Engineer: How does an antibody grip a site made of exposed loop backbone and a helix face rich in alanine? The target is a putative addiction module antidote protein of the CC2985 family, from Alphaproteobacteria: MPSKSSLNVSLTPELAAFIAAKLATGRYRSASEVVRAALRLLDKQDRRQERLGDTPAPDGSHAG

The starting Fv, numbered sequentially along its heavy (H:) and light (L:) chains, is: VH: EVQLVQSGAEVKKPGASVKVSCKASGYTFTEYYNSWVRQAPGQRLEWMGYIDPSGVITKYNEKFTGRVTITRDTSASTAYMELSSLRSEDTAVYYCARMRFKIIGDNLILSEYWGQGTLVTVSS VL: DIQMTQSPSSLSASVGDRVTITCRASQDEPYFVNWYQQKPGKAPKLLLYYTKNLQSGVPSRFSGSGSGTDYTLTISSLQPEDFATYFCQQISSRGFTFGGGTKVEIK

Co-folded model of the target and the binder:
Amino acid sequence: MPSKSSLNVSLTPELAAFIAAKLATGRYRSASEVVRAALRLLDKQDRRQERLGDTPAPDGSHAG
Amino acid sequence: EVQLVQSGAEVKKPGASVKVSCKASGYTFTEYYNSWVRQAPGQRLEWMGYIDPSGVITKYNEKFTGRVTITRDTSASTAYMELSSLRSEDTAVYYCARMRFKIIGDNLILSEYWGQGTLVTVSS
Amino acid sequence: DIQMTQSPSSLSASVGDRVTITCRASQDEPYFVNWYQQKPGKAPKLLLYYTKNLQSGVPSRFSGSGSGTDYTLTISSLQPEDFATYFCQQISSRGFTFGGGTKVEIK
């Protein structure tokens, strides 16, 4: 079984504190699970922003 | 072998400034936060601030806002803390520390090492 | 600023005793605490980080627990080398704050 390839992520003291707090809740199995959850939220936020900000005038049929 | 060697003890008058150096060896200097903490005689440790691994971002304890400046010289692997407008209550031992906060695999890791301390005495 | 109130400020104990030291934060903003040991004339030594994780080389008789505003350091069986001052430290978005310390003295 291949060992889990680790990504080494450097953190600010404040983000390390935040991750430690999430682990203390018991809702996350590991620091990597907290990071995965955070990245999913970031992806959702970015997709939401792209939809709001990416509204080109399609083919000129749009009244503006 | 990791070492943080601080400059020697200093005696200052009120109103002066002091600049303490912290020379690092045995590790990659630019991968770590450099943090400064002081301890007045018989008192608790008191965080002063840090400079981040890039050398660009600093954060200071509000108590010292306007009086403390943390800098570094990467070519000399040396961090500095300068405290201005000194008062008698600034008499303390000043410590530098390097810190790195990482996720390695599934683990949240803190790596921390302290210098030997520098006594700064402010007397009128 | 978040204040950390450490109790007791000092205690006397014998080798083999169980020692408990507490820290209380003034606000419910600390996410965790670190614990340090300091001997006279020396820099602090990190014992526990993120509330309960032992630093490498620290004996298992040291343990930590807590959440929210209340945190505890326990030494299960005090040894001669454990006579020192112990500090908690919080890290939050507002910075780092240390407790006032607990001096553990030989009885």

Analyst: Backbone offers hydrogen bonds, while small nonpolar side chains call for close packing. Every structure and outcome here is computed, and none is measured.

Engineer: The first round is H:Asp106Lys, a charge reversal in CDR-H3. What happens?

Analyst: It is predicted to be deleterious. H:Asp106 forms a salt bridge with target Lys4, packs against Ser30, and hydrogen-bonds to Ser32 and, backbone to backbone, Ala31. The variant has no reliable pose, perhaps because lysine cannot accept hydrogen bonds as a carboxylate does. The starting design remains the incumbent.

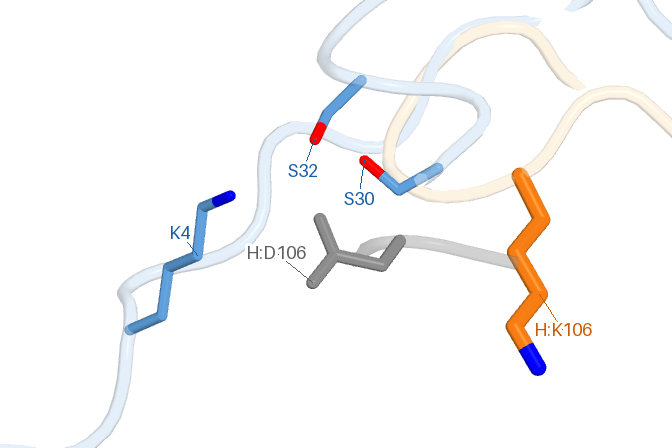
H:Asp106Lys overlaid on the earlier pose near target Lys4, Ser30 and Ser32, with the old side chain gray, the new orange and the target blue. These views use one predicted model apiece and draw its polar contacts as dashes; the description keeps to bonds found in a majority of the models.

Engineer: What about H:Ile109Thr, further along that loop?

Analyst: This outperforms in silico and becomes the incumbent. Neither residue touches the target consistently, although H:Ile104 now packs against target Asn8. The smaller, polar threonine may influence how the loop sits, but that is an inference.

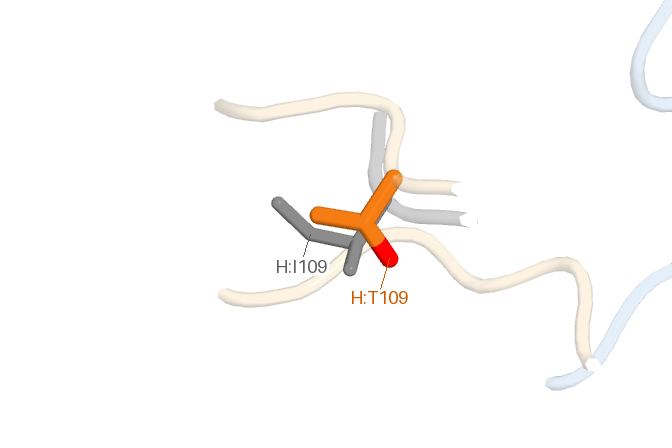
H:Ile109Thr, with no target residue close enough to draw.

Engineer: And H:Ile104Pro?

Analyst: It is predicted to diminish binding sharply. Isoleucine rests against target Asn8, whereas the proline variant cannot be placed with confidence. Proline restricts the backbone and removes an amide hydrogen, which may distort the loop.

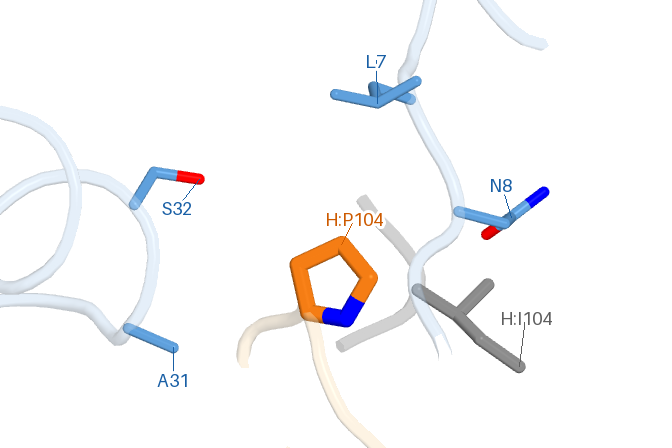
H:Ile104Pro beside target Leu7, Asn8, Ala31 and Ser32.

Engineer: How does its neighbor respond to H:Gly105Leu?

Analyst: That substitution underperforms badly in silico. The glycine backbone hydrogen-bonds to target Ser32, and with leucine no dependable pose emerges. The turn may need glycine's unusual backbone angles, or lack room for a side chain.

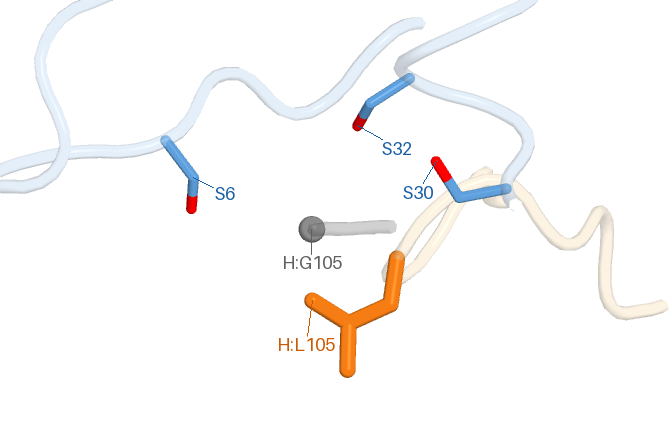
H:Gly105Leu overlaid on the earlier pose near target Ser6, Ser30 and Ser32.

Engineer: What does a nonpolar side chain do in H:Asp106Leu?

Analyst: The prediction is strongly deleterious. In this incumbent, aspartate still engages target Ser30, Ala31 and Ser32, though without the Lys4 salt bridge. Leucine has a similar shape but no side-chain hydrogen bonding, and its binding mode is uncertain.

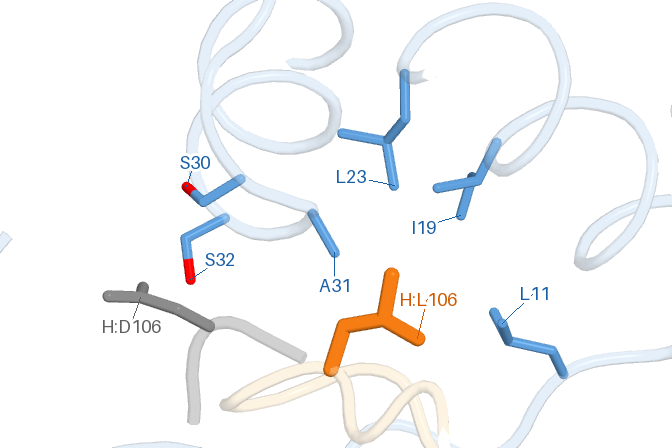
H:Asp106Leu overlaid on the earlier pose among target Leu11, Ile19, Leu23, Ser30, Ala31 and Ser32.

Engineer: And a polar one, in H:Asp106Gln?

Analyst: Predicted binding falls steeply here too, and no trustworthy pose replaces aspartate's contacts. Target Ser32 lies near the start of a helix, where a short, negative hydrogen-bond acceptor is often favorable. That could explain why lysine, leucine and the longer, uncharged glutamine all lose ground.

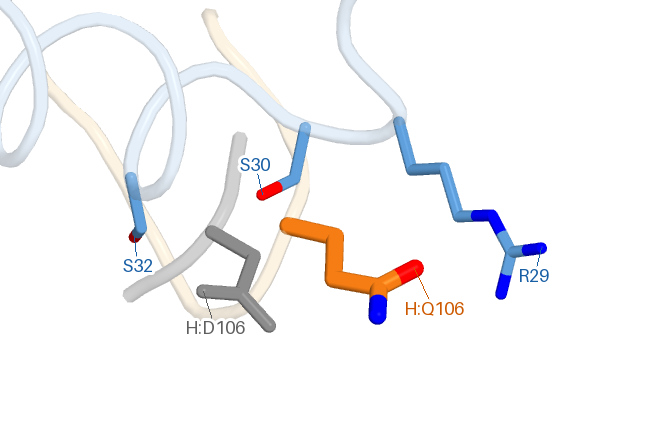
H:Asp106Gln beside target Arg29, Ser30 and Ser32.

Engineer: How does H:Lys102Glu fare, also in CDR-H3?

Analyst: It is predicted to be beneficial, and joins H:Ile109Thr in the incumbent. Lysine packs against target Val9, while glutamate only grazes Asn8 through Leu11. No salt bridge appears, so the contacts do not explain the gain.

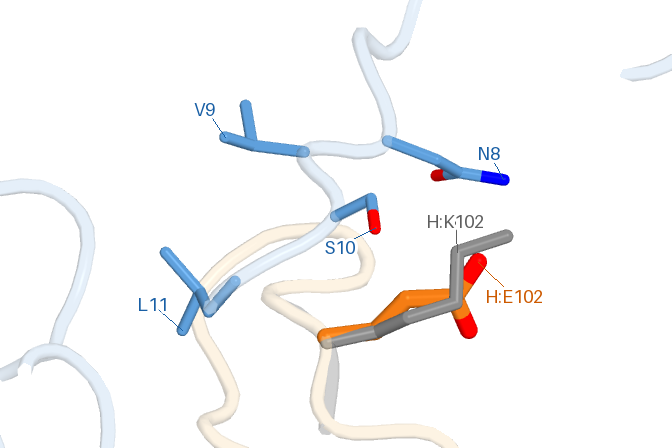
H:Lys102Glu alongside target Asn8, Val9, Ser10 and Leu11.

Engineer: What comes of H:Leu108Arg in the same loop?

Analyst: A large drop in binding is predicted. Leucine lies against target Ala16, Ile19 and Ala20, a nonpolar helix surface with nothing to compensate a buried charge. The longer, charged arginine plausibly fits poorly, and its pose is unresolved.

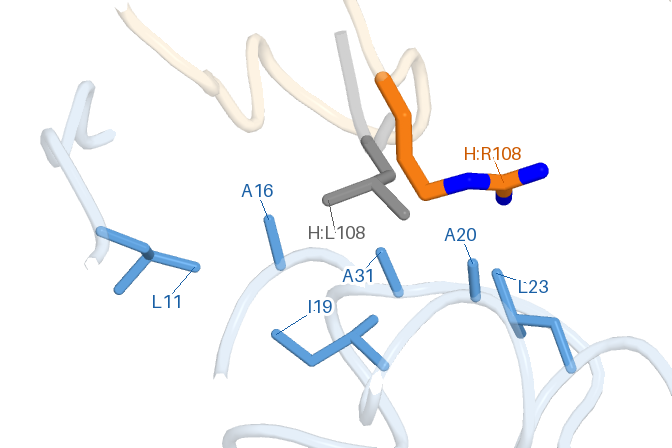
H:Leu108Arg among target Leu11, Ala16, Ile19, Ala20, Leu23 and Ala31.

Engineer: What about H:Ile103Thr?

Analyst: It underperforms in silico by a wide margin. H:Ile103 pairs its backbone with target Val9 and packs against Leu11, Ile19 and Ala31. The threonine variant has no convincing pose. It retains the branching but is smaller and brings a hydroxyl, probably unwelcome among those hydrophobic groups.

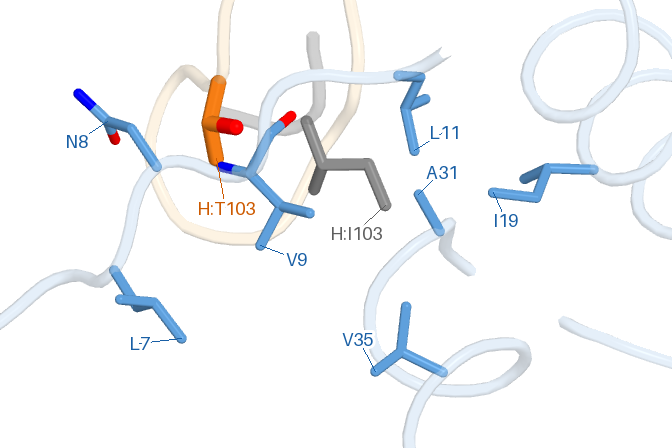
H:Ile103Thr overlaid on the earlier pose among target Leu7, Asn8, Val9, Leu11, Ile19, Ala31 and Val35.

Engineer: And H:Phe101Trp, near the start of CDR-H3?

Analyst: This is predicted to diminish binding. Both residues hydrogen-bond backbone to backbone with target Leu11 and pack against Leu11, Pro13 and Ala16. The unchanged contacts leave the loss unexplained, though the larger ring may fit less comfortably.

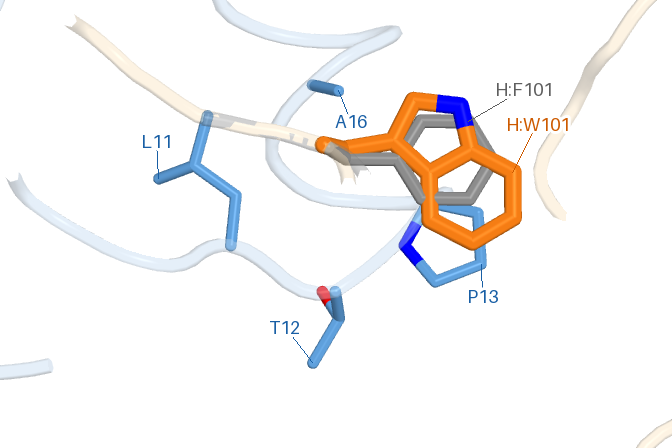
H:Phe101Trp beside target Leu11, Thr12, Pro13 and Ala16.

Engineer: What does an aromatic ring do in H:Leu108Phe?

Analyst: It is predicted to be highly deleterious. Leucine's packing on target Ala16, Ile19 and Ala20 gives way to an uncertain pose. Phenylalanine is also hydrophobic, so size or shape seems to matter.

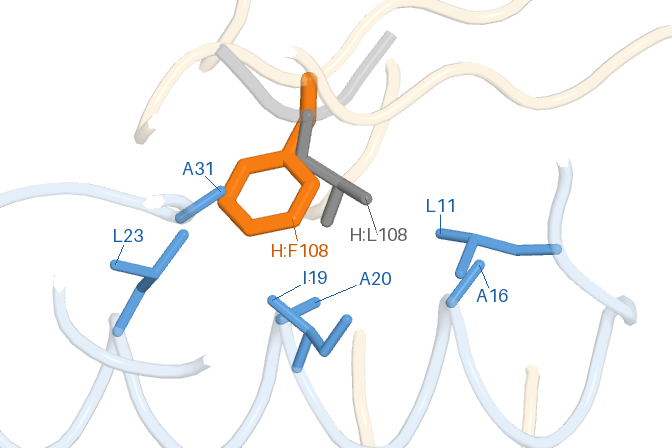
H:Leu108Phe overlaid on the earlier pose among target Leu11, Ala16, Ile19, Ala20, Leu23 and Ala31.

Engineer: And H:Leu108Tyr?

Analyst: Tyrosine also falls far behind in silico, with no settled pose against the helix that leucine contacts. Like phenylalanine and arginine, it may be too large for the space.

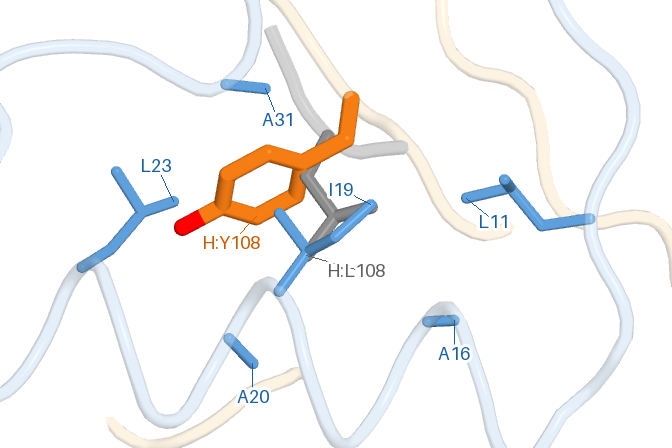
H:Leu108Tyr overlaid on the earlier pose among target Leu11, Ala16, Ile19, Ala20, Leu23 and Ala31.

Engineer: What happens with L:Tyr31Ser, in CDR-L1?

Analyst: It is predicted to boost binding greatly, and is carried into the incumbent. Tyrosine packs against target Ala17 and Ala21, whereas serine merely brushes these and Ala20. L:Phe32 gains contact with target Ala16, and L:Ser93 with Glu14. Meanwhile H:Leu108 leaves Ala16, and H:Lys59 loses its salt bridge to Glu14. Removing the bulky ring may let the helix settle better against the light chain.

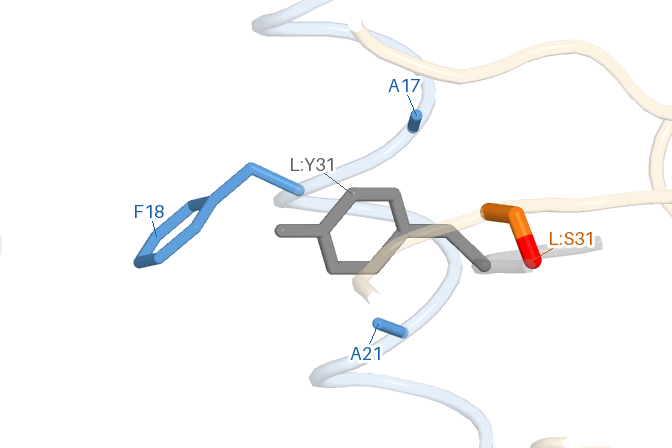
L:Tyr31Ser facing target Ala17, Phe18 and Ala21.

Engineer: How does H:Phe101His do?

Analyst: The predicted effect is severely deleterious. Phenylalanine holds target Leu11, Pro13 and Ala16, but the smaller, polar histidine yields no credible pose. Together with tryptophan, this suggests a preference for a nonpolar ring of phenylalanine's size.

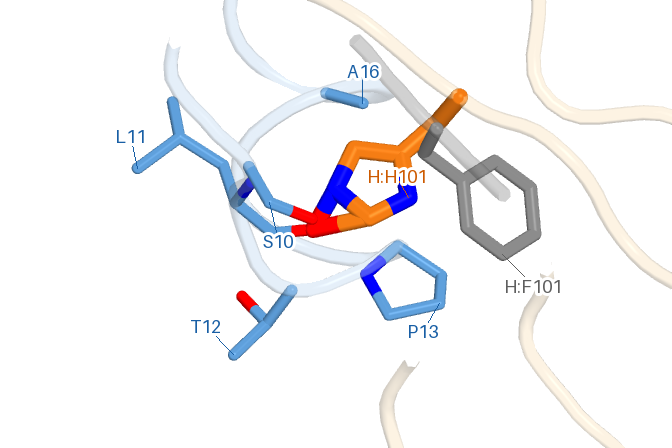
H:Phe101His beside target Ser10, Leu11, Thr12, Pro13 and Ala16.

Engineer: And H:Leu108Arg, now with L:Tyr31Ser present?

Analyst: Again it underperforms heavily in silico. Leucine here contacts target Ile19, Ala20 and Leu23, while arginine touches Leu23 and Ala31. L:Pro30 and L:Ile91 gain packing on target Ala21 and Pro13 respectively, but H:Asp106 loses its backbone hydrogen bond to Ala31. The longer side chain appears to disturb the loop's seating.

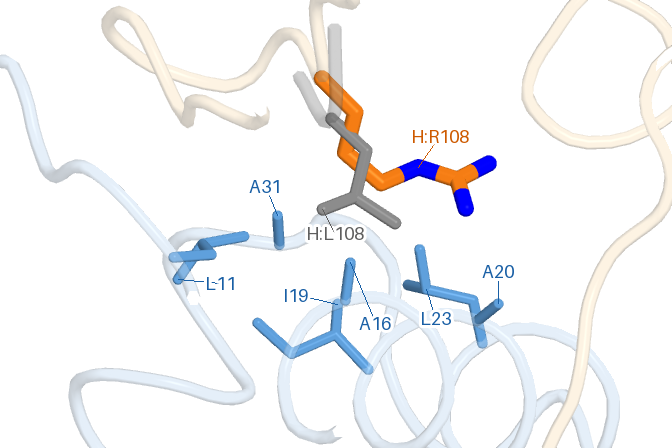
H:Leu108Arg in the updated design, among target Leu11, Ala16, Ile19, Ala20, Leu23 and Ala31.

Engineer: Which design comes out best overall?

Analyst: H:Lys102Glu + H:Ile109Thr + L:Tyr31Ser far outperforms the start in silico, with a moderately confident predicted interface. Its sequence is: VH: EVQLVQSGAEVKKPGASVKVSCKASGYTFTEYYNSWVRQAPGQRLEWMGYIDPSGVITKYNEKFTGRVTITRDTSASTAYMELSSLRSEDTAVYYCARMRFEIIGDNLTLSEYWGQGTLVTVSS VL: DIQMTQSPSSLSASVGDRVTITCRASQDEPSFVNWYQQKPGKAPKLLLYYTKNLQSGVPSRFSGSGSGTDYTLTISSLQPEDFATYFCQQISSRGFTFGGGTKVEIK

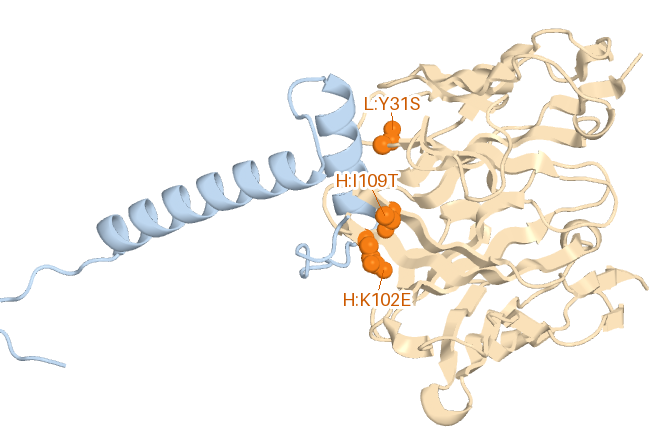
The final complex, with the target pale blue, the binder pale orange and side chains that differ from the start as orange spheres.

Engineer: So what does this target want from a binder?

Analyst: The predictions favor a CDR-H3 that pairs its backbone with target Val9 and Leu11 and supplies well-fitted hydrophobic side chains: H:Phe101, H:Ile103 and, against the helix, H:Leu108. They favor H:Ile104 beside target Asn8, then H:Gly105 and the short, acidic H:Asp106 at Ser32. H:Tyr33, H:Tyr50 and L:Phe96 surround target Pro13, while L:Phe32 and L:Tyr50 meet the helix, though none of these is varied here.

The predicted gains come at the margins, from glutamate at H:102, threonine at H:109 and a small serine at L:31. The predictions argue against polar replacements at H:101 and H:103, extra bulk at H:101, H:105 and H:108, proline at H:104, and giving up the aspartate at H:106.